User: The target is a NUDIX hydrolase from Streptomyces.

Target sequence: MQTERDHFTDPPPRRLGALGIIRNSAGAVLMTEKASDALRGEERKPWFHPGGCVEENEPLLDGLVRNVSAKLGITPKPGRLLAVHHMYDQQHKTHLSKEGINFLFDCGVIDEDTPFVFGGSIQGALWMLPDELDEHLTPFTAARTHAALRALSGGDVEVLAGHPL

Starting minibinder: GRVKVVINYRELLGIKKGRPMRRLNAITVELPADSPDLPFFREQRARIEALAARMRASSDPAELARLQAETRALAEEVLERKRALQ

Structure prediction before any mutation:
């Protein structure tokens, strides 16, 4: 048996995610509350960007639309890339979260009173102003959100690396 | 056929720098169109929507707290009835 990996035909696995930056007219960012986070650890901040994993051979923007639609009951209008987050393996109390790459896309501005239909283990949502992010989000979730907001204000697309918590 | 009732409401999580932080909630109930429970869910939605309108119009913290408590009570009644149908 050959032990050398052929990266073209048998690459190392990485999970891909597509996440949306959805804002209201006040500039607050929509964050979703994951119900399943209660089963993964005891000191967890449950707020995450809407979006999710991209399936095999699924285009990133299709995965974004599918996940946001399933979780919030709205159809986003994806725009440009805002940030990339390379997440290393991270040991949690109850599981190992494997290496992955999340792509954060602009999904524009929607009415703050837009009704939602929650799905996919989402139990709520919260509009967070930029100065509220650090209090409620993990350091890396806050950092990638700030990076996305910098890109929206004319900055470059930033690539961040590290653990998602 | 079947009818879907979606009830959206907000829940106060706290106040930061004088700004209330409100969690957005949605309860979805799907019932046969002739269900005897359908009037209950539609009435609760209407009552919750009316409370939401009053909260948007208010700047009085005591009034907002009362309206939030009433909204939560109505939402709990909806969740209890929904569980009973499952």
């Amino acid at each position: 048996m050959q032990t050398e990996r052929d990266h073209f035909t048998d690459p190392p696995p990485r999970r891909l995610g597509a996440l949306g930056i959805i804002r209201n007219s006040a500039g607050a960012v929509l964050m979703t509350e994951k119900a399943s986070d209660a089963l993964r650890g005891e000191e967890r901040k449950p707020w995450f960007h809407p979006g999710g994993c991209v399936e095999e051979n699924e285009p990133l923007l299709d995965g974004l639309v599918r996940n946001v639609s399933a979780k919030l009951g709205i159809t986003p209008k994806p725009g440009r890339l805002l940030a990339v987050h390379h997440m290393y393996d991270q040991q949690h109390k109850t599981h190992l979260s494997k290496e992955g790459i999340n792509f954060l896309f602009d999904c524009g501005v929607i009415d703050e009173d837009t009704p939602f239909v929650f799905g996919g283990s989402i139990q709520g949502a919260l509009w967070m102003l930029p100065d509220e992010l650090d209090e409620h989000l993990t350091p890396f979730t806050a950092a990638r959100t700030h990076a996305a907001l910098r890109a929206l204000s004319g900055g470059d697309v930033e690539v961040l690396a590290g653990h998602p918590l | 056929g079947r009818v879907k009732v979606v009830i959206n409401y907000r829940e106060l999580l706290g106040i930061k720098k004088g700004r209330p932080m409100r969690r957005l909630n949605a309860i979805t109930v799907e019932l046969p169109a002739d269900s005897p429970d359908l009037p209950f869910f539609r009435e609760q939605r209407a009552r919750i929507e009316a409370l939401a309108a009053r909260m948007r119009a208010s700047s009085d913290p005591a009034e907002l707290a009362r309206l939030q408590a009433e909204t939560r009570a109505l939402a709990e009644e909806v969740l209890e009835r929904k569980r009973a149908l499952q």

All structures and binding effects discussed here are computed, not measured.

The first step is N8W/K17Y in the binder. How does it fare?

Advisor: The pair is expected to hurt badly. In the starting design, binder Asn8 rests against target Pro115 and hydrogen-bonds to the backbone of Phe116, while binder Lys17 forms a salt bridge with target Asp131. The mutant has no reliably modelled binding position. Losing either polar interaction could matter, but the two effects cannot be separated. The starting design remains the current lead.

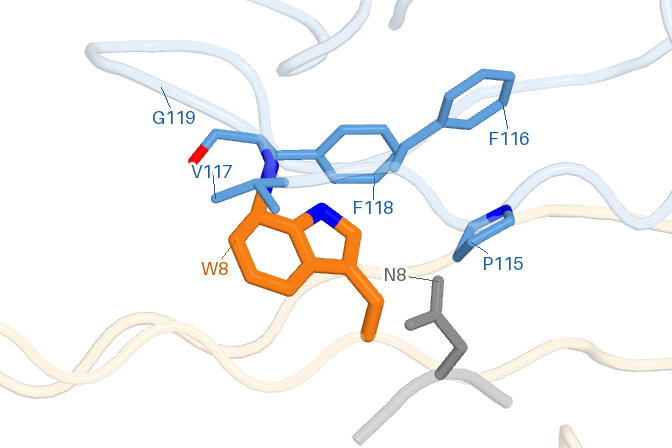
N8W is shown near target Pro115, Phe116 and Val117, with the old side chain gray, the new one orange and target residues blue. Throughout, dashed lines are the polar contacts of just the one model drawn; some don't hold up in repeat predictions, and the text doesn't count them.

User: What does L24I do?

Advisor: The modelled interaction gets much stronger, and this becomes the current lead. Like leucine, Ile24 on the binder's second strand contacts target Phe116 and Ala125 and pairs backbone to backbone with Ala125. Further along, binder Thr28 gains contact with target Val117. Isoleucine branches close to the backbone and favors extended strands, so it may steady this stretch against the target.

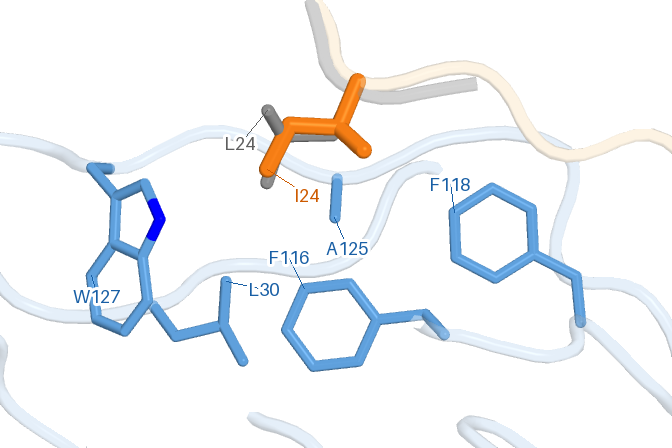
L24I is shown with target Phe116, Phe118 and Ala125.

User: With Ile24 in place, what about L13F/R23V?

Advisor: This is predicted to be very damaging and is dropped. Binder Leu13 lies against target Trp47, and binder Arg23 forms a salt bridge with target Glu33 and a hydrogen bond to the Gln123 backbone. The mutant cannot be placed with confidence. Valine's side chain can make neither polar interaction, and phenylalanine might crowd Trp47, so either could be responsible.

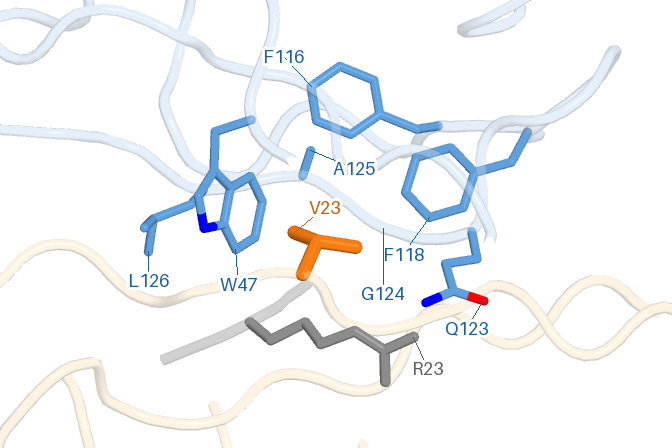
R23V appears beside target Trp47, Gln123 and Ala125.

User: How does N25Q compare with the current lead?

Advisor: It is predicted to be tolerated, with no clear gain, so Asn25 stays. Binder Asn25 only grazes target Phe118 and Gln123, and the longer glutamine does likewise, also brushing Gly124. Binder Thr28 loses its contact with target Val117 at no evident cost.

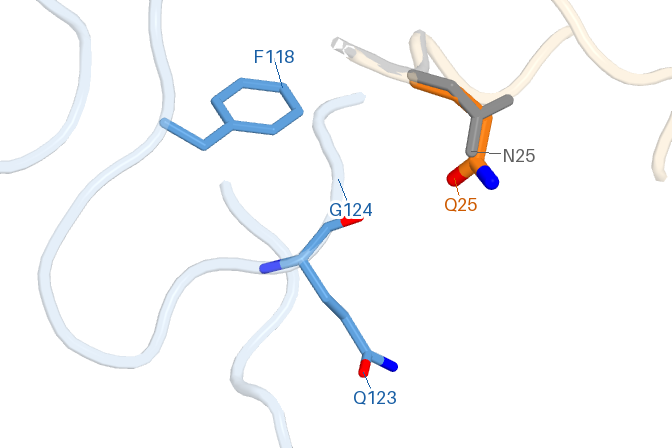
N25Q is drawn with target Phe118, Gln123 and Gly124.

User: And N25T at the same position?

Advisor: Modelled binding is essentially unchanged, and the mutation is not kept. Binder Thr25 makes a hydrogen bond to the backbone of target Gln123, while binder Thr28 again loses touch with target Val117. These may offset each other, or both may matter little, as the neutral result with glutamine suggests.

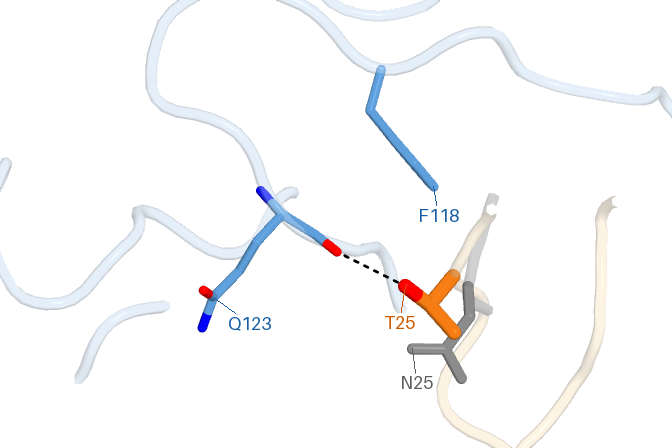
N25T sits next to target Phe118 and Gln123.

User: What happens with V6P/K17D?

Advisor: Together they are expected to help, and both enter the current lead. On the binder's first strand, Val6 touches target Val117, whereas Pro6 settles against target Pro115. In the binder's loop, Lys17 hydrogen-bonds to the backbone of target Asp131, whereas Asp17 has no lasting partner. Proline may fit or stiffen its site usefully, and aspartate often suits turns, but neither can be credited alone.

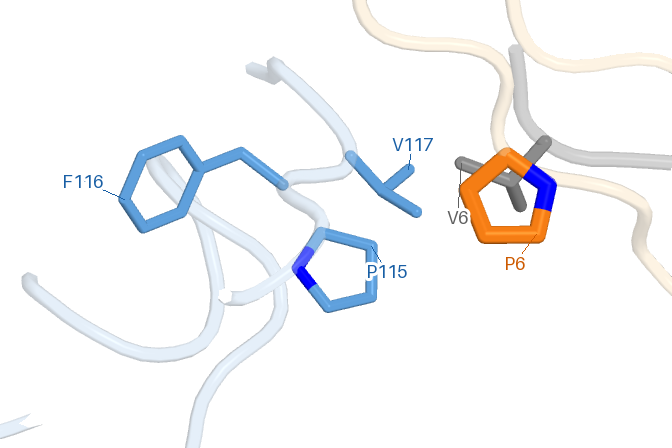
V6P is shown against target Pro115, Phe116 and Val117.

User: From there, what is the effect of P6F/M21Y?

Advisor: The modelled interaction gets far weaker, so neither is kept. Binder Pro6 contacts target Pro115, and binder Met21 nestles against target Leu126 and His136. With both replaced, no convincing complex emerges. Aromatic rings may be too bulky for sites holding a compact proline and a flexible methionine, though just one could be at fault.

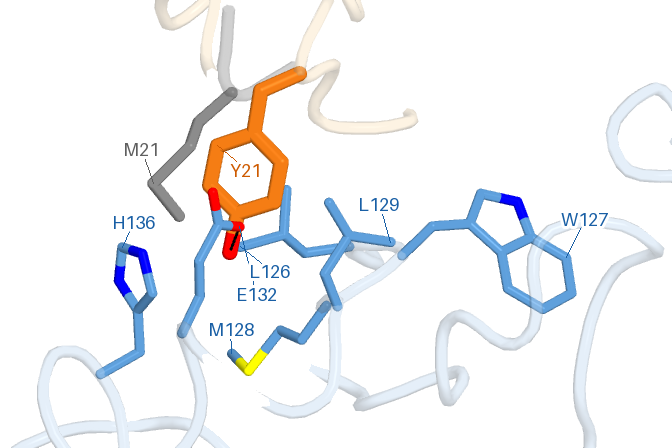
M21Y is shown among target Leu126, Glu132 and His136.

User: How about E11P/I24L?

Advisor: This step is expected to hurt severely and is discarded. Binder Glu11 has no persistent target contact, while binder Ile24 lies against target Phe116 and Ala125. The mutant's placement is uncertain. Returning to leucine undoes an earlier gain, and proline, lacking a backbone NH, could disturb the first strand at position 11. Their shares of the loss are unknown.

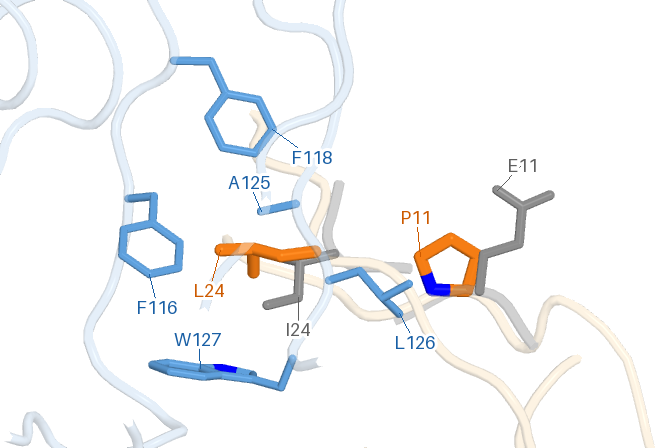
E11P/I24L is laid onto the earlier design's pose, near target Phe116, Phe118 and Ala125.

User: What does R23E do by itself?

Advisor: Reversing this charge is predicted to be highly damaging, so Arg23 stays. Binder Arg23 lies along target Glu33, pairs with its charge and hydrogen-bonds to the Gln123 backbone. With glutamate, no dependable binding arrangement is found. It would probably repel Glu33, and its charged side chain cannot donate that hydrogen bond.

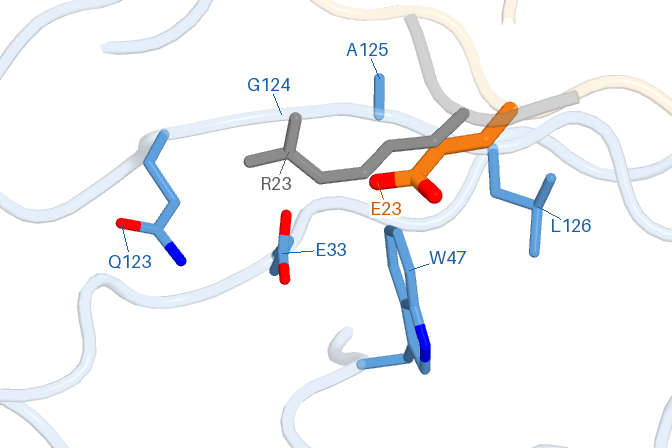
R23E is drawn with target Glu33, Trp47 and Gln123.

User: And P6K?

Advisor: Predicted binding weakens sharply, and Pro6 is retained. The binder's proline ring rests on target Pro115, while the lysine variant has no well-defined position on the target. Since valine and proline both make nonpolar contacts here, a long, charged side chain seems poorly suited to this surface.

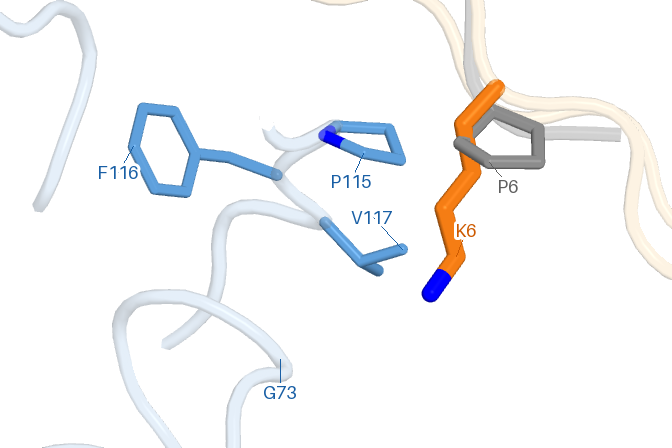
P6K is overlaid on the earlier design's pose, beside target Pro115, Phe116 and Val117.

User: What comes of K16A?

Advisor: It is expected to hurt a great deal and is not adopted. Binder Lys16 leans on target Glu135 and forms a salt bridge with it, whereas alanine keeps no steady contact. Binder Arg19 also slips off target Leu129. Binder Pro6 gains contact with target Val117, apparently too little compensation. Lysine's reach and charge probably secure this end of the interface.

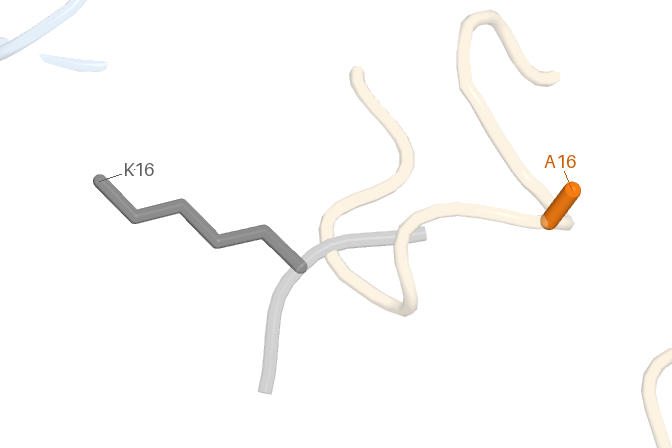
K16A is shown with the old binder laid onto the new pose and no target residue close enough to draw.

User: How does R19I fare?

Advisor: The modelled interaction gets weaker, so Arg19 remains. Binder Arg19 touches target Leu129 and forms a salt bridge with Asp131, and the shorter, uncharged isoleucine holds neither. Elsewhere, binder Arg10 gains a salt bridge to target Glu112, and binder Arg23 loses its close packing with target Glu33. Arginine likely suits position 19 by offering both a nonpolar stem and a charged tip.

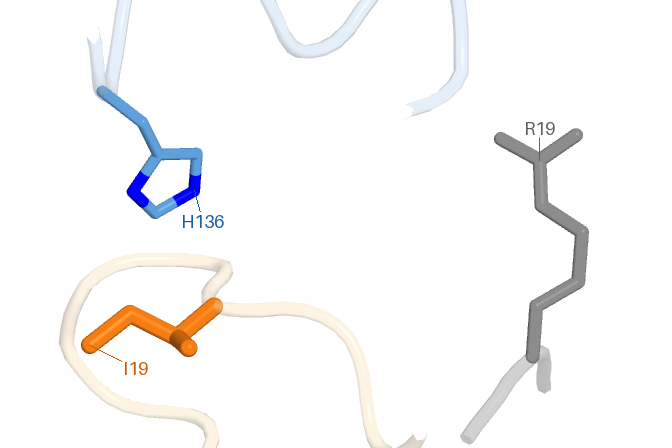
R19I is shown near target His136, with the old binder laid onto the new pose.

User: What about A26Y?

Advisor: Tyrosine is predicted to be strongly damaging here and is left out. The methyl group of binder Ala26 sits against target Phe118, and the mutant yields no trustworthy complex. Where alanine already reaches the target, there is probably little room for a large ring.

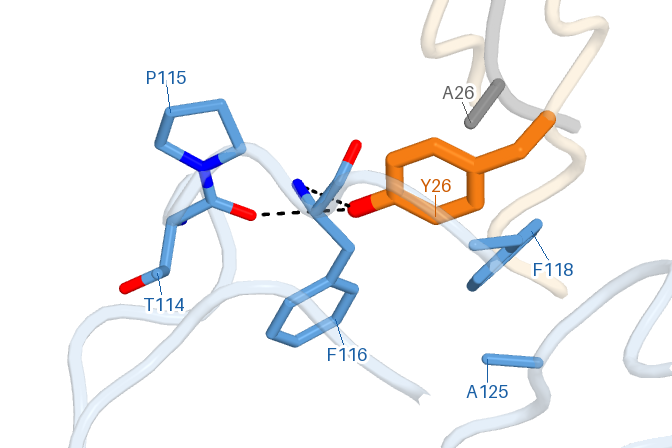
A26Y appears with target Phe116, Phe118 and Ala125.

User: What does T28R do?

Advisor: It is expected to hurt substantially, leaving the current lead unchanged. Binder Thr28 contacts target Val117, but with arginine the binder cannot be positioned reliably. A long, charged residue may fit poorly against this small hydrophobic side chain.

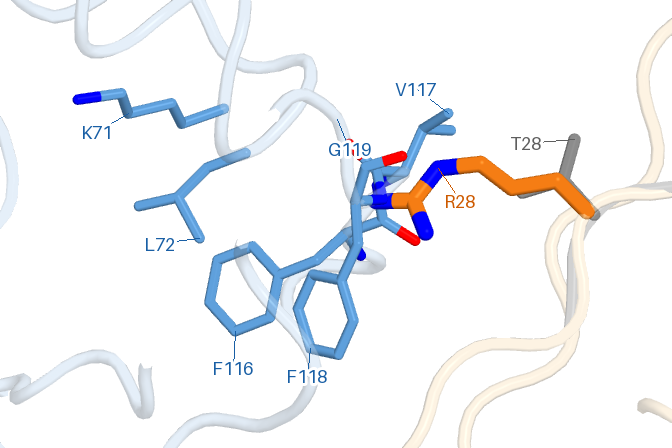
T28R is laid onto the earlier design's pose, near target Lys71, Leu72 and Val117.

User: And T28W?

Advisor: The modelled interaction again gets much weaker, and Thr28 stays. Threonine's contact with target Val117 gives way to an uncertain binding arrangement. Tryptophan is uncharged, so bulk is the likelier problem it shares with arginine. The mutations at binder position 25 lose the Val117 contact harmlessly, which also points to crowding here.

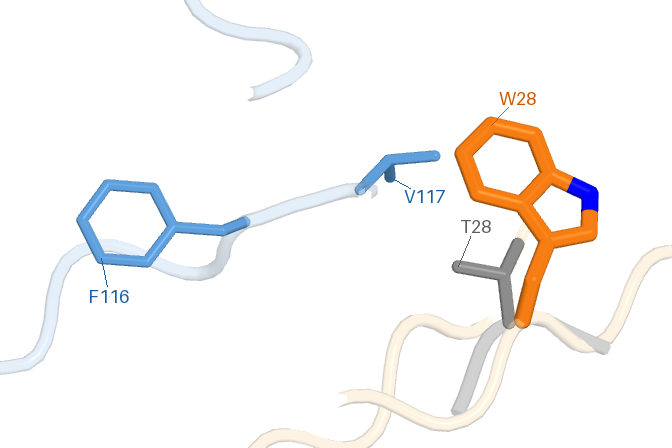
T28W is overlaid on the earlier design's pose, beside target Phe116 and Val117.

User: What is the effect of R22F?

Advisor: It is predicted to be advantageous and joins the current lead. Binder Arg22 and Phe22 both merely skim target Ala125 and Leu126, so direct contacts do not explain the gain. Binder Met21 adds contact with target Glu132, and binder Arg10 trades a hydrogen bond to the backbone of target Glu112 for a salt bridge with that residue. The benefit may be indirect.

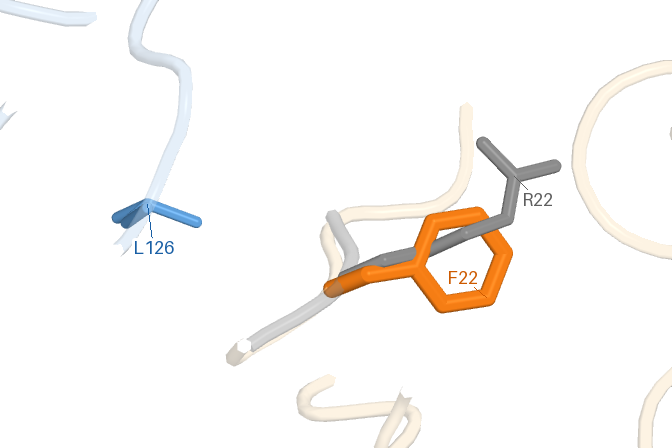
R22F is shown next to target Leu126.

User: Which design is best overall?

Advisor: The best carries V6P/K17D/R22F/L24I. It is predicted to bind much better than the starting design, and its interface is modelled with confidence.

Final sequence: GRVKVPINYRELLGIKDGRPMFRINAITVELPADSPDLPFFREQRARIEALAARMRASSDPAELARLQAETRALAEEVLERKRALQ

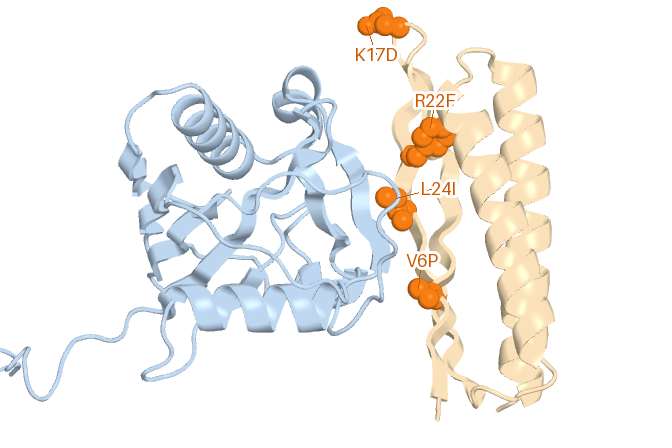
The whole final complex shows the target in pale blue and the binder in pale orange, with the V6P/K17D/R22F/L24I side chains as orange spheres.

User: What does this target want from a binder?

Advisor: The predictions favor a binder strand that pairs with the backbone of target Ala125 and presents closely fitting side chains: branched Ile24 against target Phe116, small Ala26 against Phe118 and modest Thr28 against Val117. Flexible binder Met21 covers target Leu126, Glu132 and His136. On the binder's first strand, compact Pro6 meets target Pro115, and Asn8 hydrogen-bonds to the target's Phe116 backbone, although Asn8 and Met21 are never mutated alone.

Around this core, the predictions favor long, positive binder side chains facing target acids: Lys16 with Glu135, Arg19 with Asp131 and Arg23 with Glu33. Binder Arg10 and Arg56 also pair with target Asp113, but are untested. Binder position 22 does better with phenylalanine than arginine, and position 25 accepts each polar residue tried.

They argue against bulky residues at binder positions 26 and 28, lysine at 6, and removing or reversing the positive charges at 16, 19 and 23.